# A nanobody against a Roadblock domain

One arginine stands out at the site we are looking at today, a positive charge on a helical face it shares with glutamates and valines. It belongs to our target, a Roadblock/LAMTOR2 domain-containing protein from Nitrosarchaeum sp.

Here is the target: MISYDEICEVLLRVDPSIRYVGILDGEKITFRKRTGLYSLLNTSENVKSATHALMRWQSRRVFAAKFGMPLYAMAEYKLIKRVTMQLKGNVILLVSMDKDAPHDKIIKKLLKIKEKLSTDT

And here is the starting nanobody: QVQLVESGGGPVEAGGSLRLSCAASGRTSDIGAMAWFRQAPGKEREFLSVLLPEFDLISIADSVKGRFTMSRDPAKITVYLQMNGLKPEDTAVYYCAAVRNNPFRGIFNPSHYDDWGQGTQVTVSS

Co-folded model of the target and the binder:
């Protein structure tokens, strides 16, 4: 099984507009950020942000019997865009990107990679 | 089986450029990743770059970012390593390698690669 560190490294290179990739598993966050980028959040804020994203993800599952499982969620801020996906169980993937990032293209690639990550060999 | 053949190595002066090629043949539809590694005398194999063709995704090692680029021929399973600004410390045997099927089993670790070329020597003189 590929490590969370390797997943973050690979996903960071999906597009140059990606700023940060993080994986929350329990209380531990594994992450990579774009080289030379000034961090908008400190370590404590990153954990809090990821925990809130997990809570929102769980809320979206309420209607899964009707709508199917959620595939991704996106929030667009004035300064950045953020995408949330479930990797497995309560493990959450967070990707932040520049405000002008081609998010549809990025999301398609992220979903395709996630599908391959879940394929057992 | 996937067969890999590197070419384009040789002597070059410091500051110069080389373009390495790796042609894949055999069961190329099984390739999940293709990568470049190098091995300097007395050192372990060093990851340089990897292509994940299914995702059109290339990753370059930080140690050579800005000087080396990886690309591919869209018509064939051939990958290239363009090396600019070469230094004597780049002297090594350069290897092409491939992972069969699922690439997400440790793409930065040479021990996880299934098929290897014989290597091509790059020698950078000062």
């Amino acid at each position: 099984m590929i490590s969370y560190d390797e997943i973050c490294e690979v996903l960071l290179r999906v597009d140059p507009s990606i700023r940060y990739v993080g994986i929350l598993d329990g209380e531990k966050i594994t992450f990579r950020k774009r080289t030379g980028l000034y961090s908008l959040l400190n370590t404590s804020e990153n954990v809090k942000s990821a925990t809130h994203a997990l809570m929102r993800w769980q809320s979206r599952r309420v209607f899964a019997a009707k709508f199917g499982m959620p595939l991704y969620a996106m929030a667009e801020y004035k300064l950045i865009k953020r995408v949330t996906m479930q990797l497995k169980g309560n493990v959450i993937l967070l990707v932040s990107m520049d405000k002008d990032a081609p998010h549809d293209k990025i999301i398609k690639k992220l979903l395709k990679i996630k599908e391959k990550l879940s394929t057992d060999t | 089986q996937v067969q890999l053949v590197e070419s384009g190595g040789g002597p070059v002066e410091a500051g110069g450029s080389l373009r390495l090629s790796c042609a894949a043949s055999g069961r190329t539809s099984d390739i999940g990743a293709m990568a470049w590694f190098r091995q300097a005398p007395g050192k372990e194999r060093e990851f340089l770059s990897v292509l994940l063709p299914e995702f059109d995704l290339i990753s370059i090692a930080d140690s050579v970012k800005g000087r080396f680029t990886m690309s591919r021929d869209p018509a064939k399973i051939t990958v290239y390593l363009q090396m600019n600004g070469l230094k004597p410390e780049d002297t090594a045997v350069y290897y092409c390698a491939a992972v069969r099927n699922n690439p997400f089993r440790g793409i930065f670790n040479p021990s996880h690669y299934d098929d290897w070329g014989q290597g091509t020597q790059v020698t950078v003189s000062s």

Every structure, and every gain, loss or tie, is a computational estimate rather than a measurement. Numbering runs sequentially along each chain, not by an antibody scheme. Each step mutates the best nanobody so far, which we call the template.

## CDR2 and the target's helices

We begin with F55Y in CDR2, where the phenylalanine rests against target K112, I113 and K116. Note that F55Y is expected to weaken the complex greatly. The variant has no reliable placement on the target, so we can only guess that the added hydroxyl suits this starting arrangement poorly.

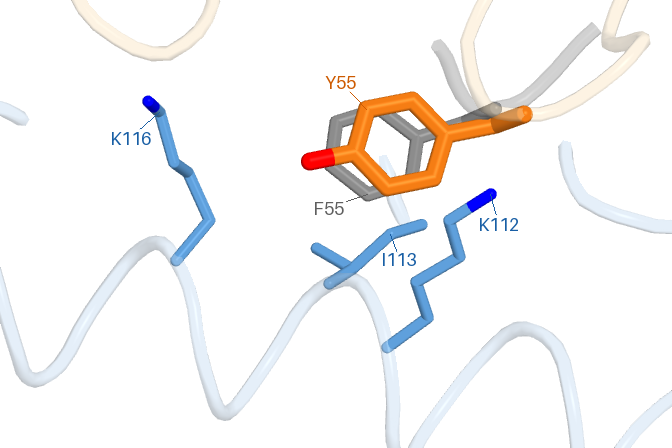
F55Y beside target K112, I113 and K116, with the old side chain gray, the new one orange and target residues blue. Dashes in these pictures mark polar contacts in a single prediction; the description keeps to bonds found in a majority of the models.

Step two is L57W+N101D+I107P. In CDR2, L57 touches target V14. In CDR3, N101 has no lasting contact, and the backbone of I107 hydrogen-bonds to target E6. Against the target, this combination makes for a better predicted binder, and it becomes the template.

The nanobody shifts. W57 lies across target E6, E9, V10 and R13, hydrogen-bonding to E9, while P107 meets target I2 and D101 stays free. The binder's F55 trades the target's lysines for V10, and its D56 gains a backbone hydrogen bond to R13. The indole, with its broad face and NH donor, plausibly suits this partly greasy, partly acidic surface, though the three mutations share the credit.

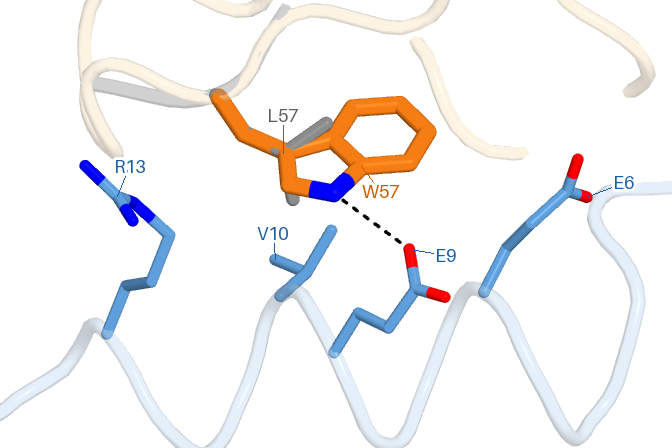
L57W with target E6, E9, V10 and R13, the old binder superimposed on the new pose.

## CDR3 and the target's chain ends

Step three is F104S. This CDR3 ring sits among target I2, V10, I113, K116 and L117. The F104S variant is predicted to bind the target far worse, and no dependable pose emerges. A small, polar serine probably leaves that hydrophobic cluster unfilled.

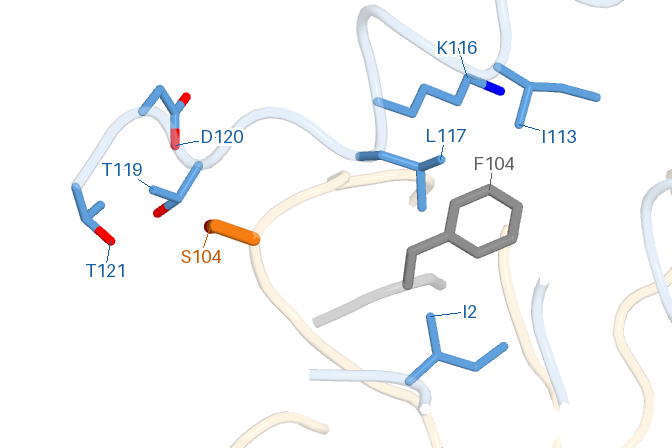
F104S overlaid on the template's pose, near target I2, I113, K116 and L117.

Step four, W57Y+F104Y+G106K, changes the tryptophan over target E9, the ring in the cluster, and a glycine that grazes target M1 and I2. In simulations, this variant binds far less favorably than the template. Its position is uncertain, but burying a hydroxyl at 104 could be costly, as could shrinking the ring at 57.

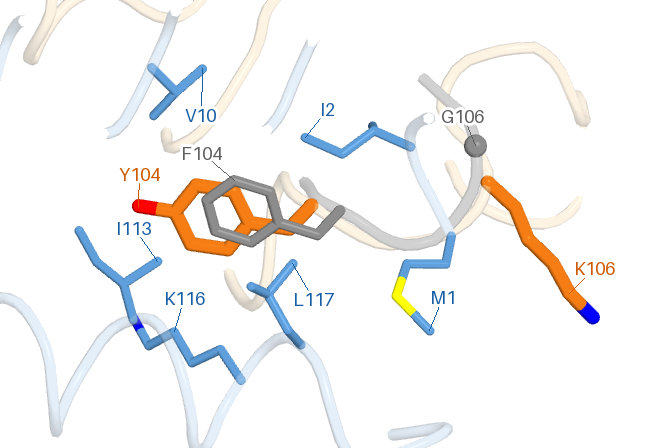
F104Y and G106K with target M1, I2, V10, I113, K116 and L117.

Step five is F55Y+N102I+F104I. F55 now contacts target V10, V14 and I113. N102 leans on target K116 and hydrogen-bonds to its backbone, and F104 occupies the cluster. We expect these mutations to weaken the complex severely, and the model finds no convincing fit. Isoleucine offers neither asparagine's hydrogen bond nor phenylalanine's flat face, and either loss might matter.

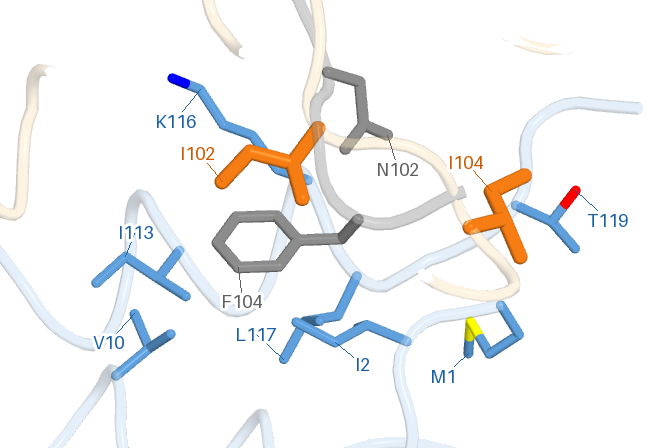
F104I and N102I overlaid on the template's pose, near target I2, V10, I113, K116 and L117.

Step six, F55Y+G106D, changes the ring on target V10, V14 and I113, along with the glycine beside M1 and I2. The pair makes for an essentially unchanged binder in the prediction, so we keep the template. Y55 retains the same partners, and D106 hydrogen-bonds to the backbone of target M1. Compared with step one, tyrosine may be easier to accommodate in the shifted pose, or D106 may offset its cost.

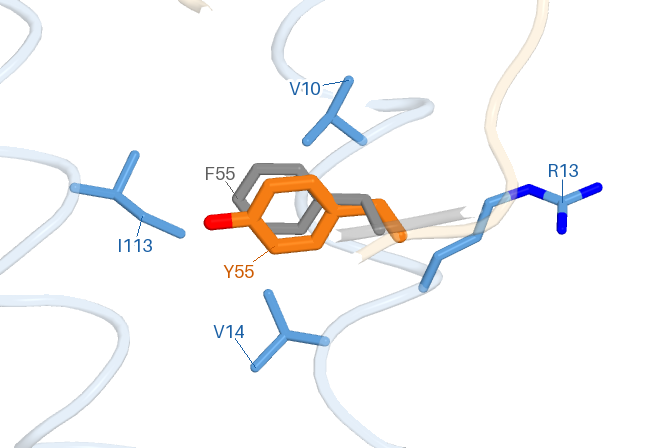
F55Y with target V10, R13, V14 and I113.

Step seven is D101G+F104Y+G106K. D101 has no regular partner, F104 is in the cluster, and G106 skims the target's N-terminus. The variant is predicted to bind much worse, without a trustworthy pose. It shares F104Y+G106K with step four, which casts suspicion on that pair without telling us which member matters.

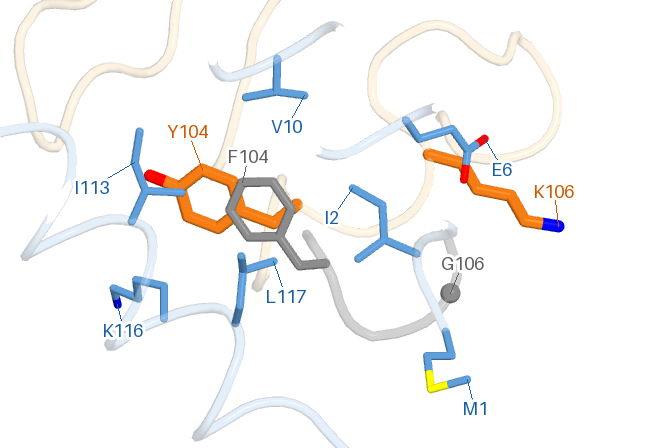
F104Y and G106K amid target M1, I2, E6, V10, I113, K116 and L117.

Step eight, N102E+G106M+P107Y, replaces the asparagine on target K116, the glycine near M1 and the proline against I2. In simulations, it binds far less favorably than the template, and its placement is unresolved. Glutamate cannot donate asparagine's hydrogen bond, and replacing both glycine and proline may reshape the loop.

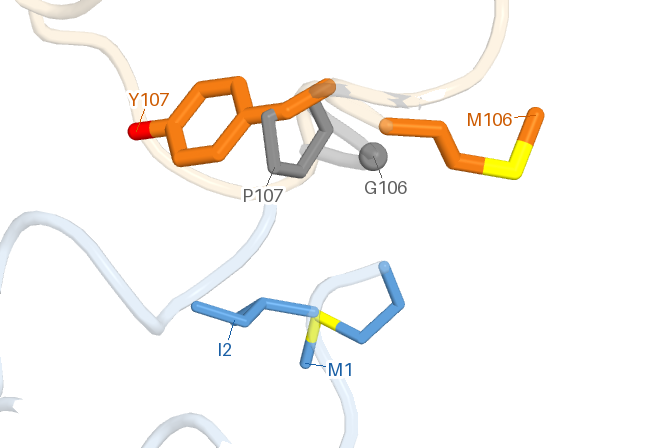
P107Y and G106M overlaid on the template's pose, beside target M1 and I2.

## Around the target's E6 and R13

Step nine is S59R in CDR2. The serine originally hydrogen-bonded to target R13, but in this template it has no consistent partner. Note that S59R is expected to strengthen the complex, so we carry it forward. R59 lies against target E6 and forms a salt bridge with it. This mutation comes alone, and the likely reason is that a long, positive side chain reaches an acid that serine cannot.

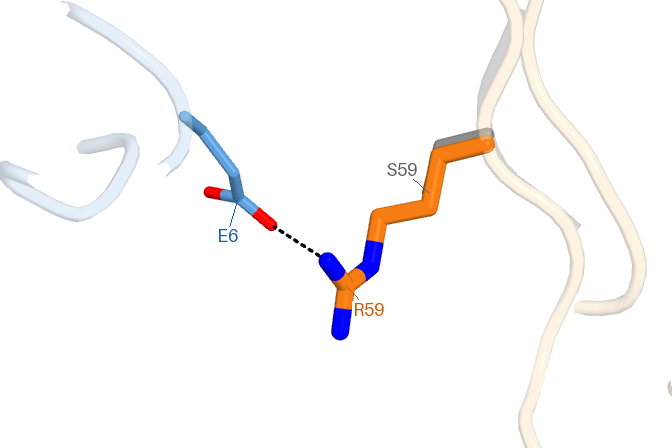
S59R with target E6.

Step ten is F55W+R59Y+F104L. It changes the ring on the target's valines, the arginine paired with E6, and F104, which here also makes a backbone-to-backbone hydrogen bond with target I2. These mutations make for a far worse predicted binder, with no well-defined pose. Tyrosine gives up the salt bridge, and resizing both rings may spoil the hydrophobic fit.

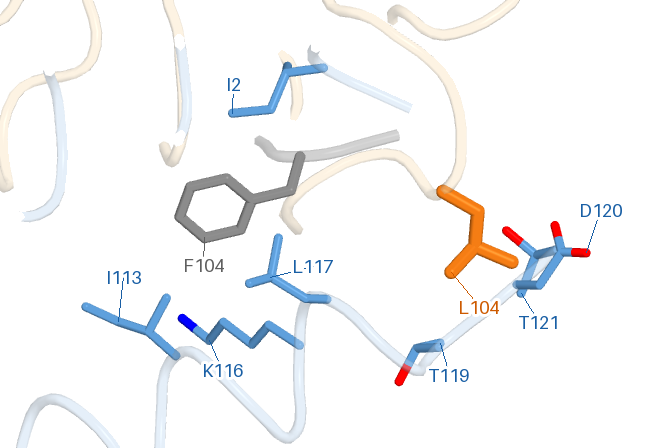
F104L overlaid on the template's pose, near target I2, I113, K116 and L117.

Step eleven is F55K+D56S+F108W. F55 covers target V10, V14 and I113, the backbone of D56 bonds to R13, and F108 only brushes E6. The variant is computed to bind far worse, and we have no credible structure to inspect. A lysine on hydrophobic ground, close to the target's arginine, is one plausible cause.

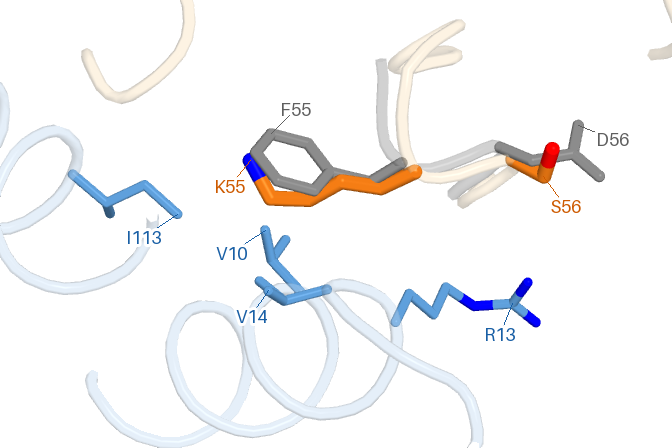
F55K and D56S overlaid on the template's pose, near target V10, R13, V14 and I113.

Step twelve is R59Y+D101Y+R105F. In this template, R59 pairs with target E6, the backbone of D101 bonds to K116, and R105 hydrogen-bonds to T121. In simulations, the variant binds much less favorably and cannot be placed with confidence. Three charged residues become aromatic at once, so losing the salt bridge is only one candidate explanation.

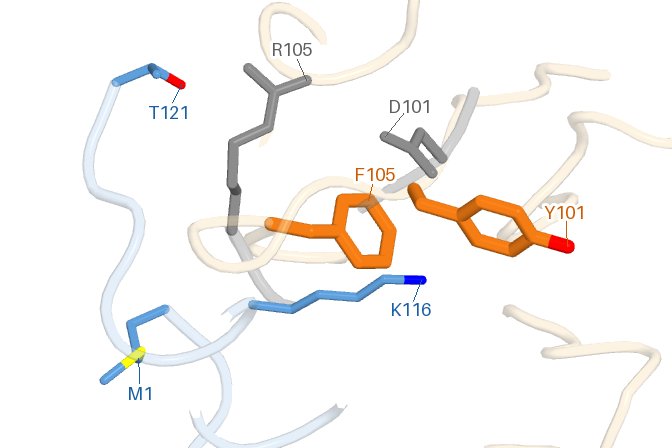
R105F and D101Y overlaid on the template's pose, near target M1, K116 and T121.

Step thirteen is R100N+F108H, both in CDR3. R100 makes no sustained contact, and F108 just reaches target E6. The pair is expected to strengthen the complex, and it gives us a new template. H108 hydrogen-bonds to E6, while N100 remains unengaged. A polar ring probably suits the carboxylate better than phenylalanine does, although R100N could contribute indirectly.

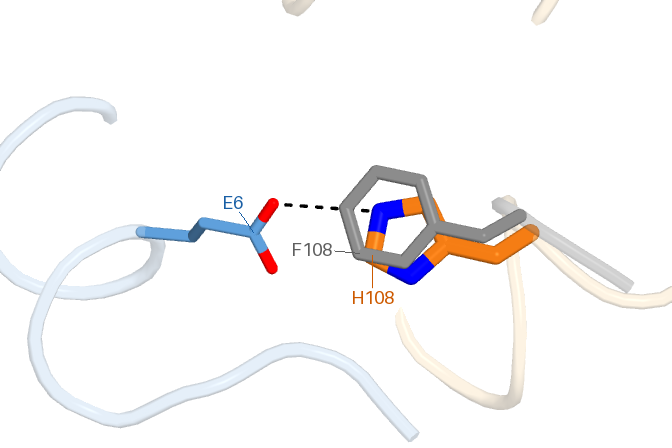
F108H with target E6.

## Across the binding loops

Step fourteen is W57L+R105K+P107I. W57 spans target E6, E9, V10 and R13, R105 lightly touches M1 and T119, and P107 sits on I2. Against the target, this makes for a far worse predicted binder.

L57 still meets target E9, V10 and R13, but loses E6 and the hydrogen bond to E9. I107 leaves target I2 and merely grazes E6, while K105 skims T119 and D120. The binder's F55 also loses target V14, and a new salt bridge from R59 to target E9 does not make up the difference. Two mutations from step two are reversed here, which suggests that W57, P107 or both matter.

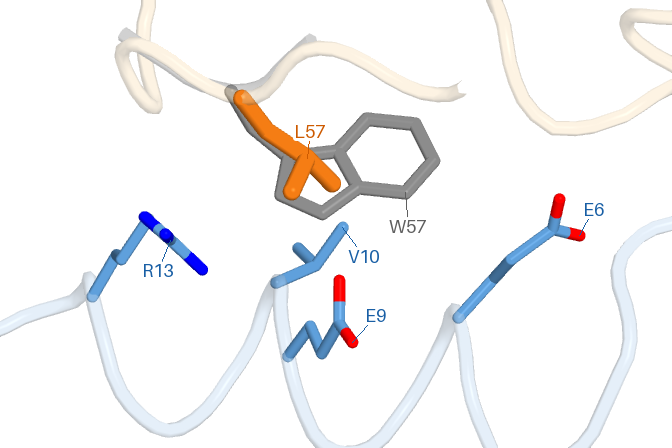
W57L with target E6, E9, V10 and R13.

Step fifteen is G32S, at a CDR1 glycine with no persistent target contact. The G32S variant is predicted to bind about as well, and the template stands. Serine finds no partner either, which probably explains the tie.

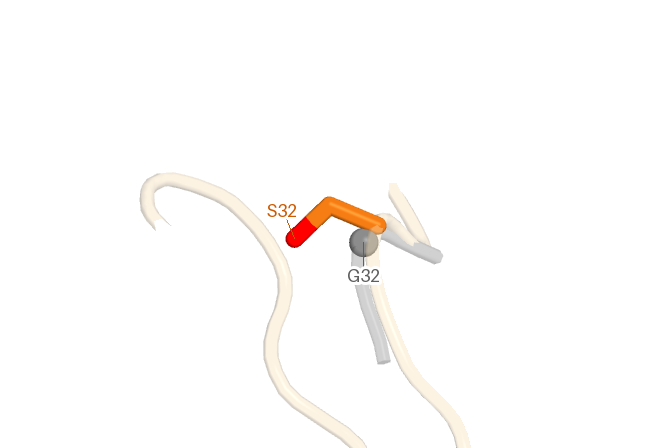
G32S, with no target residue close enough to draw.

## What this target wants

Our best design comes from step thirteen and carries L57W+S59R+R100N+N101D+I107P+F108H. It is predicted to bind far better than the starting nanobody, with moderate confidence in the modelled interface.

Here is its sequence: QVQLVESGGGPVEAGGSLRLSCAASGRTSDIGAMAWFRQAPGKEREFLSVLLPEFDWIRIADSVKGRFTMSRDPAKITVYLQMNGLKPEDTAVYYCAAVNDNPFRGPHNPSHYDDWGQGTQVTVSS

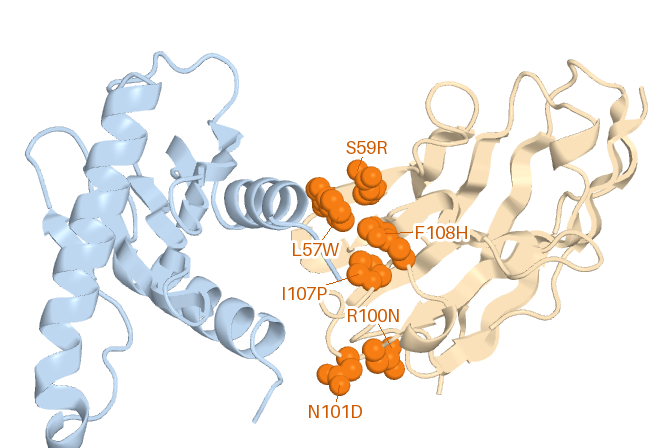
The final complex, with the target pale blue, the binder pale orange and side chains that differ from the start as orange spheres.

So what do the predictions favor? For the target's hydrophobic surface, they favor the binder's F104 among I2, V10, I113 and L117, its F55 over V10, V14 and I113, and its P107 against I2. Every variant that replaces F104 fares far worse, although only serine is tried alone. Tyrosine at 55 appears tolerable only in some contexts.

For the target's charged helix, they favor a broad ring with a hydrogen-bond donor at binder position 57, where tryptophan reaches E9. Target E6 is best served by a positive side chain at 59 and, less certainly, a polar ring at 108. Target R13 is held by W57 and the backbone of D56, while the binder's N102 supplies a donor for the backbone of target K116.

The predictions argue against a small, polar residue at 104. More tentatively, since these mutations come in groups, they disfavor a charge at 55, a smaller residue at 57, losing the arginine at 59, and long or bulky replacements at 106 and 107.